# Side-chain requirements of a minibinder against a DUF385 protein

The target is a DUF385 domain-containing protein from Chloroflexota, and the sequence used may cover only one domain of it. The binder is a 63-residue miniprotein.

Target sequence: MRTLEEKKLINEAIYNDRLVDITTTGRKTGKKYRKEVRLRHVEGTVYLTNNPGPRDWAANLYTIPNFLYHFKESAEIEVMAVAVPIKEDEQKRKILTILLSKEDALDQLEARVAGSNLFRIDFPDQ

Starting binder sequence: QNQFDLSGMTIEELIKLIRSFIAAMRAGEDEADEETIEEEAAQYMDLFMLLAELRRMLREGQQ

Here is the predicted structure of the unmutated complex.
Amino acid sequence: MRTLEEKKLINEAIYNDRLVDITTTGRKTGKKYRKEVRLRHVEGTVYLTNNPGPRDWAANLYTIPNFLYHFKESAEIEVMAVAVPIKEDEQKRKILTILLSKEDALDQLEARVAGSNLFRIDFPDQ
Amino acid sequence: QNQFDLSGMTIEELIKLIRSFIAAMRAGEDEADEETIEEEAAQYMDLFMLLAELRRMLREGQQ
Repeated sequence: MRTLEEKKLINEAIYNDRLVDITTTGRKTGKKYRKEVRLRHVEGTVYLTNNPGPRDWAANLYTIPNFLYHFKESAEIEVMAVAVPIKEDEQKRKILTILLSKEDALDQLEARVAGSNLFRIDFPDQ
Repeated sequence: QNQFDLSGMTIEELIKLIRSFIAAMRAGEDEADEETIEEEAAQYMDLFMLLAELRRMLREGQQ
């Protein structure tokens, strides 16, 4: 059970932190793999995406969507997370337009819609 | 590994996609999601495939 103070720290981290780690479960091996990724959000809803191309961690999440989300900057807290894929181009365009606009990277939009993974990240214990 | 659906694409749409892909590749070194050598090679293969399709379409006079 997460305390109110921990929930506040997680919410502050979502808005202020730049980097997190994720730990995914290998779809073929069952092994745990930890990787640093950028923390991205739209009004507190967390997303996970990448530059165009396949990623092993994304393939793992399509099969085994439960994973650990590691806040490591403003707070050091590990949170159970569930990845919800967003595959339809118009849904991806809506979210990626917002994210890429924040990063002054809208020139990447078509490549990211066509070739990048996009997940909404849910925190069921939050 | 063909992650792009190019069917039905106009020349203008393909050029826009290629430009966008190049922009994403130029930014990739600053991306926290570090790429393996195999993933980096796959990006170059994707760019090659897009350019080959553009060359094919221009040779055939498609838009």

The site has three parts. A helical patch of the target, from Asp107 to Gly115, meets the binder's first helix and N-terminal loop. A target strand carrying Lys35, Val37 and Arg38 meets the acidic loop connecting the binder's helices. A target loop from Asn50 to Arg55 touches both helices and the connecting loop.

All structures and binding effects described here are model predictions, and none is an experimental finding. Each candidate carries one or more swaps in the binder and is compared with the baseline, the best design up to that point.

## The connecting loop and its flanking helices

The first candidate changes Asp30 to Leu and Glu34 to Ser. The original residues hydrogen-bond through their backbones to target Arg38 and Lys35, respectively. Its predicted affinity comes out behind that of the baseline. The model cannot place it reliably on the target, so its contacts are unknown, but losing negative charge beside a basic strand may contribute.

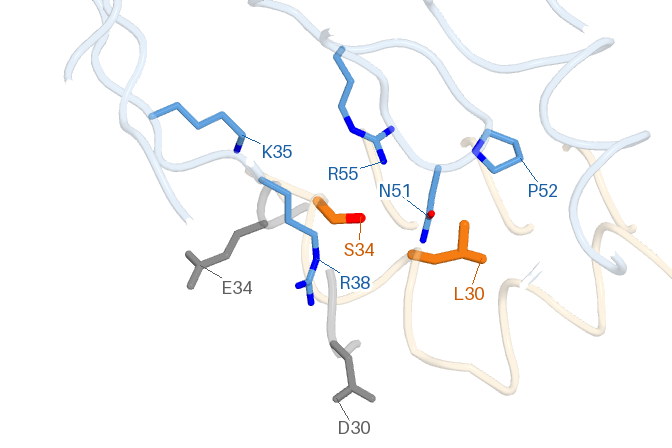
Asp30 to Leu and Glu34 to Ser are overlaid on the baseline pose, with old side chains gray, new ones orange and target residues, including Lys35 and Arg38, blue. The close-ups each come from a single predicted structure, whose polar contacts are dashed; the description keeps to bonds found in a majority of the models.

The next candidate pairs Phe21 to Ile with Ala32 to Pro. Phe21 rests against target Pro52 and Ala111, and Ala32 against target Val37 and Arg38. With these swaps, the binder is expected to bind less avidly. No dependable complex emerges. Proline may restrict the loop, or β-branched isoleucine may suit the helix poorly, and the two effects cannot be separated.

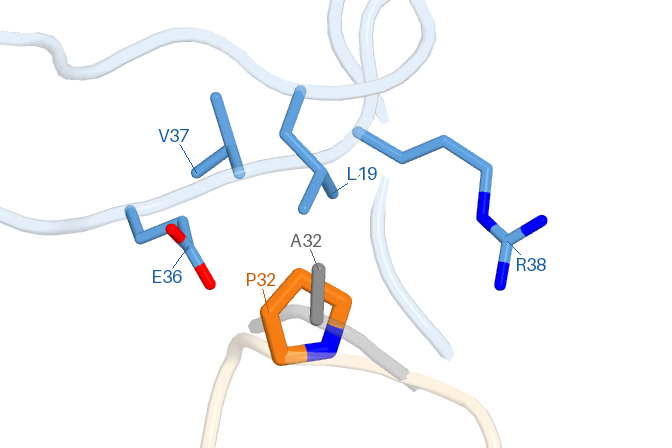
Ala32 to Pro is shown beside target Val37 and Arg38.

Phe4 to Tyr, Ser20 to Asn and Ala23 to Val all face the helical patch. Phe4 touches target Ala114, Ala23 touches target Asp107, and Ser20 hydrogen-bonds to the target backbone at Asp107, Gln108, Glu110 and Ala111. Per the model, binding moves downward. The binding geometry is uncertain, although each swap adds bulk and could crowd a close-fitting surface.

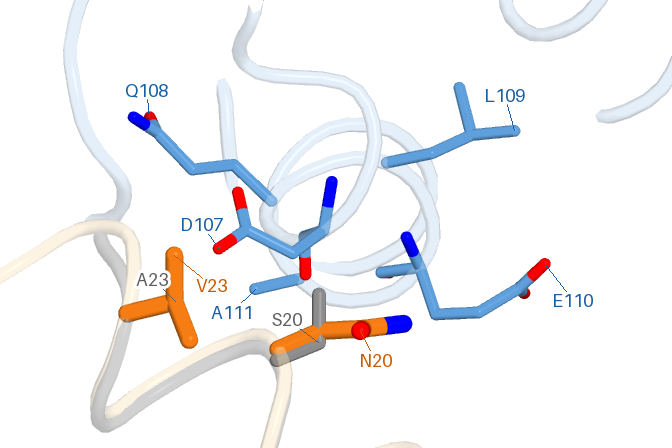
Ser20 to Asn and Ala23 to Val are overlaid on the baseline pose beside target Asp107 through Ala111.

Leu17 to Met comes together with Glu39 to Leu. Leu17 lies against target Glu110, while Glu39 lies against target Arg55, near the like charge of target Asp56. In predicted binding, this candidate is impaired. It has no trustworthy pose, and any relief of charge repulsion is apparently outweighed by other effects of the pair.

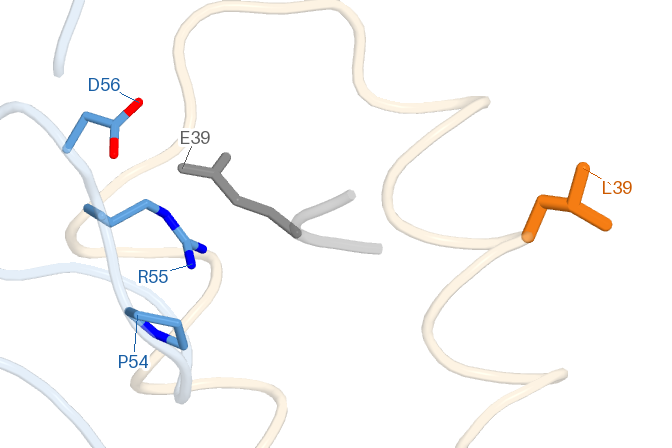
Glu39 to Leu is overlaid on the baseline pose near target Arg55 and Asp56.

Another candidate combines Ala24 to Pro, Asp30 to Ser and Glu35 to Leu. Ala24 contacts target Pro52 and Gln108, and its backbone bonds to target Asn51. The Asp30 backbone bonds to target Arg38, and Glu35 forms a salt bridge with target Arg55. The computed outcome is negative for binding. The complex is unresolved, but proline, which lacks an amide hydrogen, could disturb the first helix.

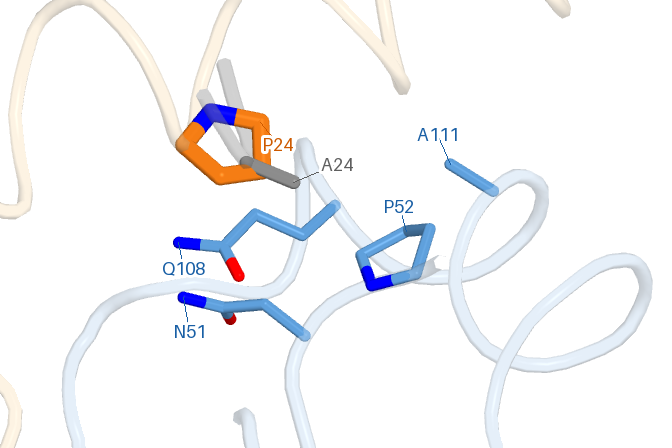
Ala24 to Pro is shown with target Asn51, Pro52 and Gln108.

Phe21 to His, Ala23 to Asp and Glu39 to Tyr follow. Phe21 contacts target Pro52 and Ala111, Ala23 meets target Asp107, and Glu39 meets target Arg55. Set against the baseline, modelled affinity falls behind. With no reliable placement the cause stays open, though a carboxylate beside target Asp107 is one plausible liability.

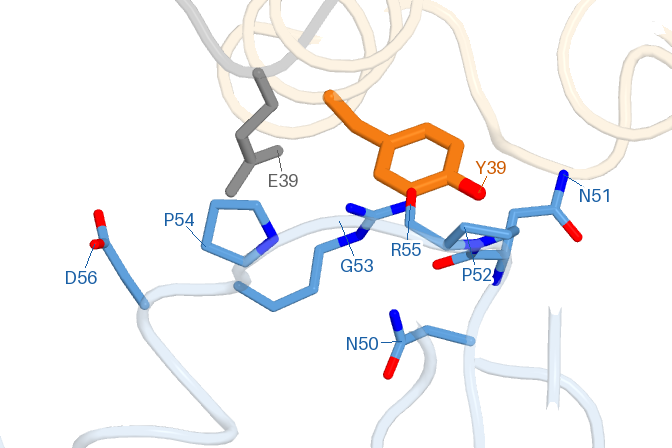
Glu39 to Tyr is overlaid on the baseline pose along target Asn50 through Asp56.

Phe21 to Asn, made alone, replaces the ring that lies on target Pro52 and Ala111. The binder is predicted to hold the target less avidly. Its new contacts cannot be assigned, but a small polar amide is probably a poor partner for these nonpolar side chains.

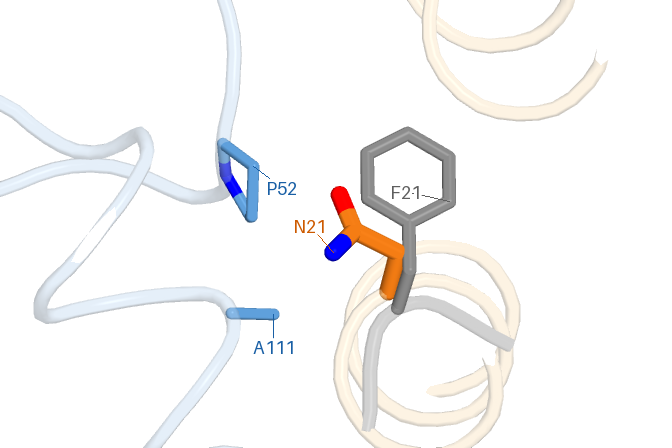
Phe21 to Asn is overlaid on the baseline pose at target Pro52 and Ala111.

Leu17 to Phe and Ala32 to Val enlarge the residue on target Glu110 and the one on target Val37 and Arg38. Relative to the baseline, modelled binding declines. No convincing arrangement is found, so crowding at either position is only a conjecture. The starting design remains the baseline.

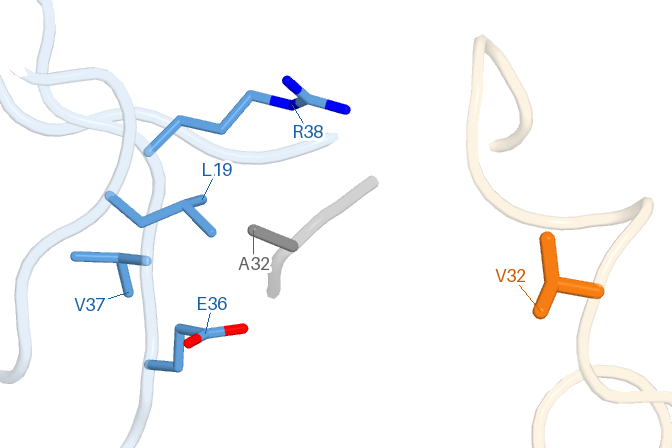
Ala32 to Val is overlaid on the baseline pose near target Leu19, Val37 and Arg38.

Glu31 to Gln, Ala32 to Gly and Glu35 to Gln all lie in the connecting loop. The glutamates form salt bridges with target Arg38 and Arg55, respectively, and Ala32 sits on target Val37 and Arg38. In terms of predicted binding, the candidate is greatly improved, and it becomes the baseline.

Gln31 only grazes target Leu19 and Arg38, Gly32 lightly brushes target Leu19 and Glu36 through Arg38, and Gln35 still lies against target Arg55. Elsewhere, Glu39 gains a salt bridge with target Arg55, Gln43 a hydrogen bond to target Asn51, and Phe4 a contact with target Gly115. Glycine's backbone freedom may let the helices seat better, and neutralizing position 35 may free the arginine for Glu39. No single swap can be given the credit.

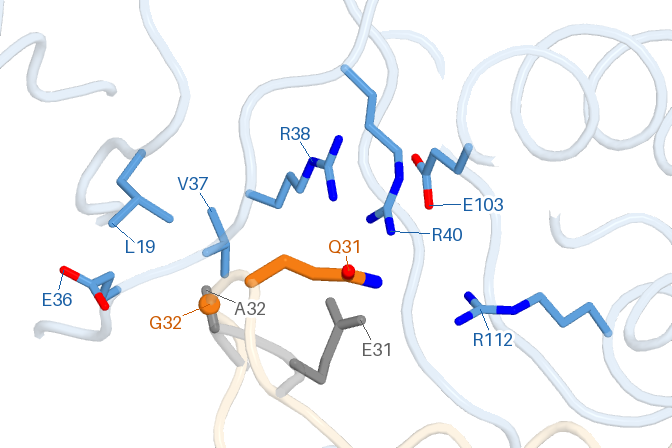
Glu31 to Gln and Ala32 to Gly are shown with target Leu19, Glu36, Val37 and Arg38.

## The surface around target Pro52 and Ala111

Phe21 to Leu exchanges the aromatic ring on target Pro52 and Ala111 for a smaller aliphatic group. Computed against the baseline, the outcome is positive for binding, and the swap is kept. Leu21 retains both partners, and Leu17 now also reaches target Ala111. Taken with the asparagine result, this suggests that the position needs a hydrophobic side chain, and that leucine's shape lets the helix settle closer.

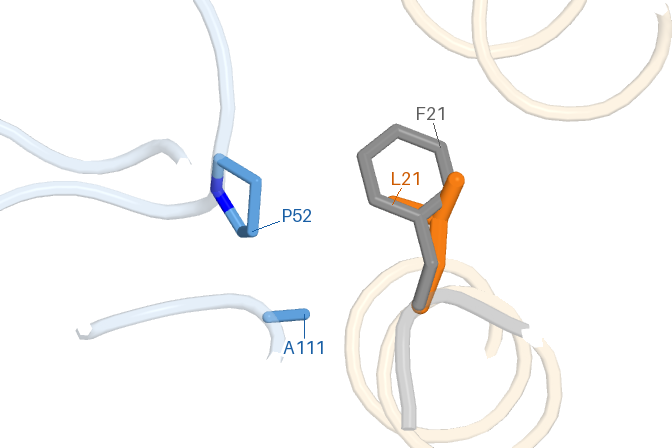
Phe21 to Leu is shown against target Pro52 and Ala111.

Phe4 to Lys, Leu17 to Met and Gln43 to Ile are tried together. Phe4 covers target Ala114 and Gly115, Leu17 touches target Glu110 and Ala111, and Gln43 hydrogen-bonds to target Asn51 and the backbone of target Pro52. Predicted affinity comes out far behind the baseline. The model settles on no credible complex. Isoleucine cannot make glutamine's side-chain hydrogen bonds, and lysine brings charge to a nonpolar spot, but the share of each swap is unknown.

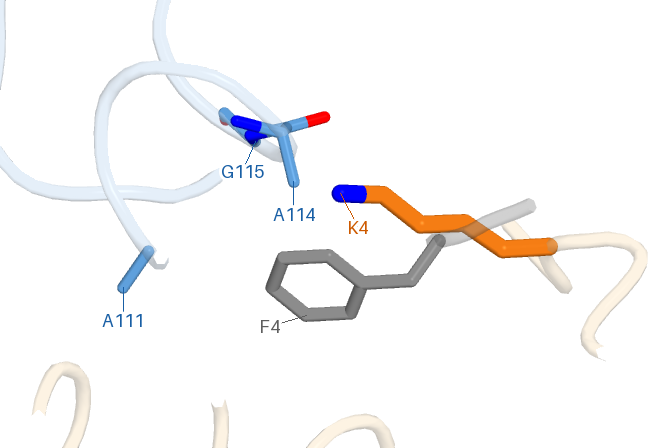
Phe4 to Lys is overlaid on the baseline pose near target Ala114 and Gly115.

Asn2 to Phe and Asp46 to Met alter positions in the N-terminal loop and second helix that have no consistent target contact. With them, the binder is expected to bind more avidly, and both are carried forward. Phe2 lies on target Gly115, which Phe4 no longer touches. Met46 covers target Pro52 and Gly53, and Ala42 gains contact with target Pro54. The pair probably helps by burying more surface at the interface edge, where glycine and proline are accessible to nonpolar side chains.

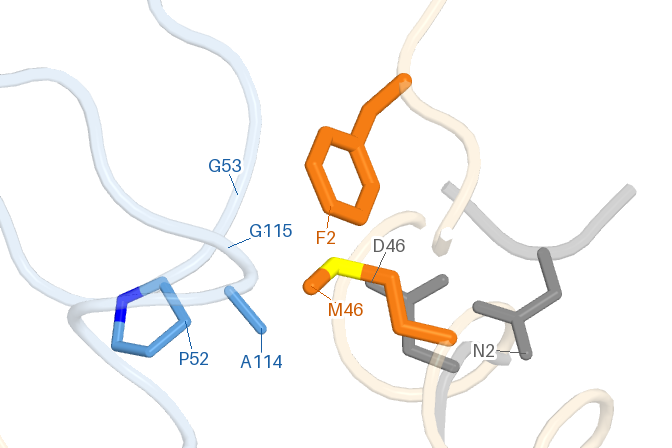
Asp46 to Met and Asn2 to Phe are shown with target Pro52, Gly53, Ala114 and Gly115.

## The basic residues of the target strands

Glu29 to Asp shortens a residue that forms salt bridges with target Arg40 and Arg112, while the accompanying Leu58 to Ile changes one with no regular target partner. Per the model, binding moves neither up nor down, and the baseline stands. Asp29 only skims target Asn51 and Arg55, and Asp33 gains contact with target Val37. The lost salt bridges may contribute little, or the loop may compensate for them.

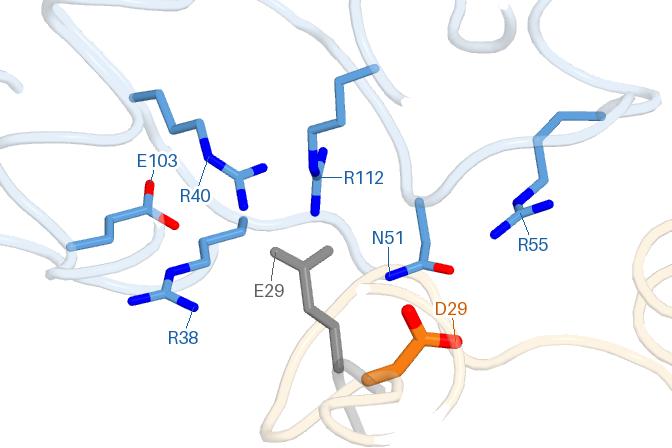
Glu29 to Asp is shown among target Arg40, Asn51, Arg55 and Arg112.

The next candidate carries Glu34 to Lys, Phe48 to Leu and Gln62 to Arg. Glu34 makes only glancing contact with target Lys35, and the others have no persistent contact. Predicted binding is essentially unchanged, so the swaps are not adopted. The Lys34 backbone bonds to target Lys35, Gly28 and Asp30 gain hydrogen bonds to target Asn51, and Asp30 pairs with target Arg40, while Gln31 loses its packing against target Leu19. The loop seems able to trade contacts with little net effect.

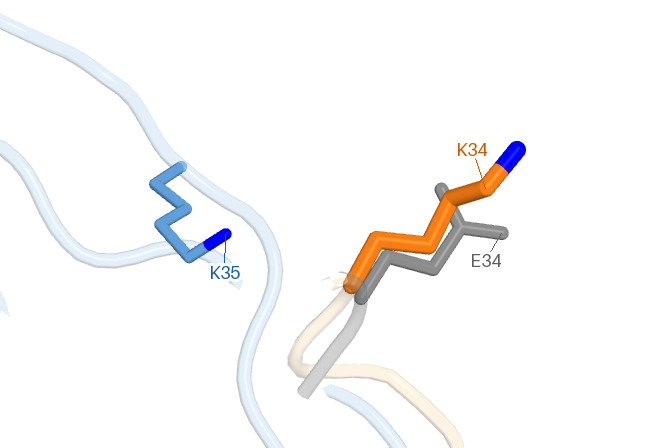
Glu34 to Lys is shown beside target Lys35.

## The helix faces at the target loop and helical patch

Glu39 to Tyr, now made alone, replaces a residue that both lies against target Arg55 and forms a salt bridge with it. The computed outcome is strongly negative for binding. Tyr39 still touches the arginine but cannot pair with its charge, and a new salt bridge from Glu34 to target Lys35 does not make up the difference. The position therefore appears to need charge complementarity as well as packing.

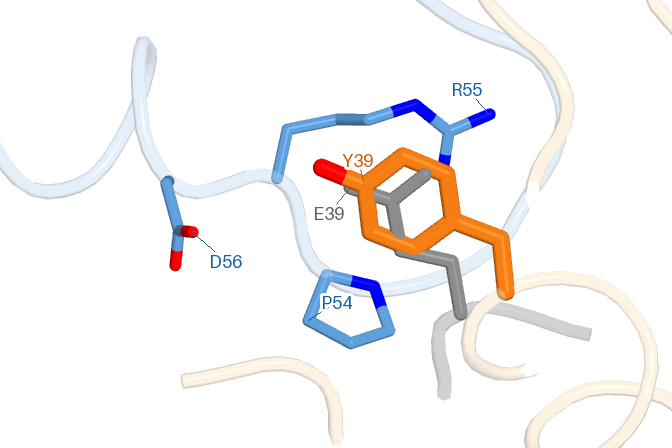
Glu39 to Tyr is shown with target Pro54, Arg55 and Asp56.

Ser20 to Asn is also isolated. The serine bonds to the target backbone at Asp107, Gln108, Glu110 and Ala111, and fits against the last two. This candidate's modelled affinity trails the baseline. Asn20 bonds to the target backbone at Asp107, Leu109 and Glu110, and its packing extends to target Asp107 and Gln108. The larger amide probably matches this backbone geometry less well than a compact hydroxyl does.

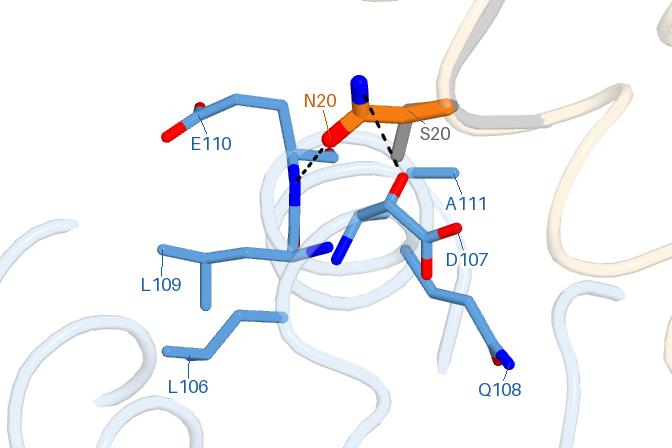
Ser20 to Asn is shown against target Leu106 through Ala111.

Ala42 to Val enlarges the side chain resting on target Pro54. The binder is predicted to bind about as before, and alanine is retained. Val42 touches the same proline and gains no new partner, which suggests that the extra bulk is merely tolerated.

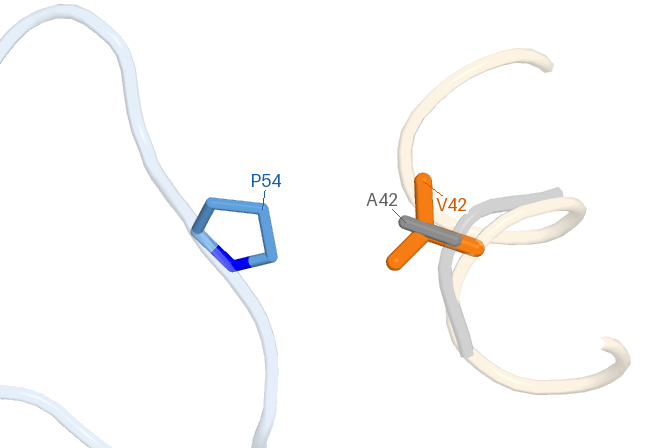
Ala42 to Val is shown beside target Pro54.

## The interface as a whole

The best design carries Asn2 to Phe, Phe21 to Leu, Glu31 to Gln, Ala32 to Gly, Glu35 to Gln and Asp46 to Met. It is predicted to bind far better than the starting design, and its interface is modelled with confidence. In this complex, Gln31 hydrogen-bonds to target Arg18 and lies against target Leu19, while Gly32 bonds backbone to backbone with target Arg38.

Final binder sequence: QFQFDLSGMTIEELIKLIRSLIAAMRAGEDQGDEQTIEEEAAQYMMLFMLLAELRRMLREGQQ

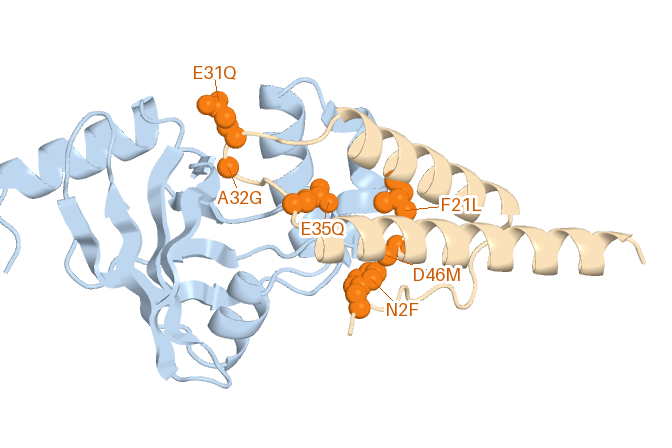
The whole final complex is shown with the target pale blue, the binder pale orange and the side chains that differ from the start as orange spheres.

Single swaps give the clearest guidance on this target. The predictions favor a small hydroxyl at binder position 20 against the backbone of the helical patch, leucine at 21 on target Pro52 and Ala111, and glutamate at 39 opposite target Arg55. On the evidence of combined swaps, they also favor Gly32 with neutral amides at 31 and 35, and hydrophobic side chains at 2 and 46 over target Gly115, Pro52 and Gly53. Binder Phe4, Leu17, Ala23, Ala24 and Gln43 seem worth retaining, although none is tested alone.

The predictions disfavor asparagine at binder positions 20 or 21 and tyrosine at 39. Less certainly, they disfavor proline at 24 and larger residues at 23 or 32. They are largely indifferent to aspartate at 29, lysine at 34, valine at 42 and the swaps tried at non-contacting positions 48, 58 and 62.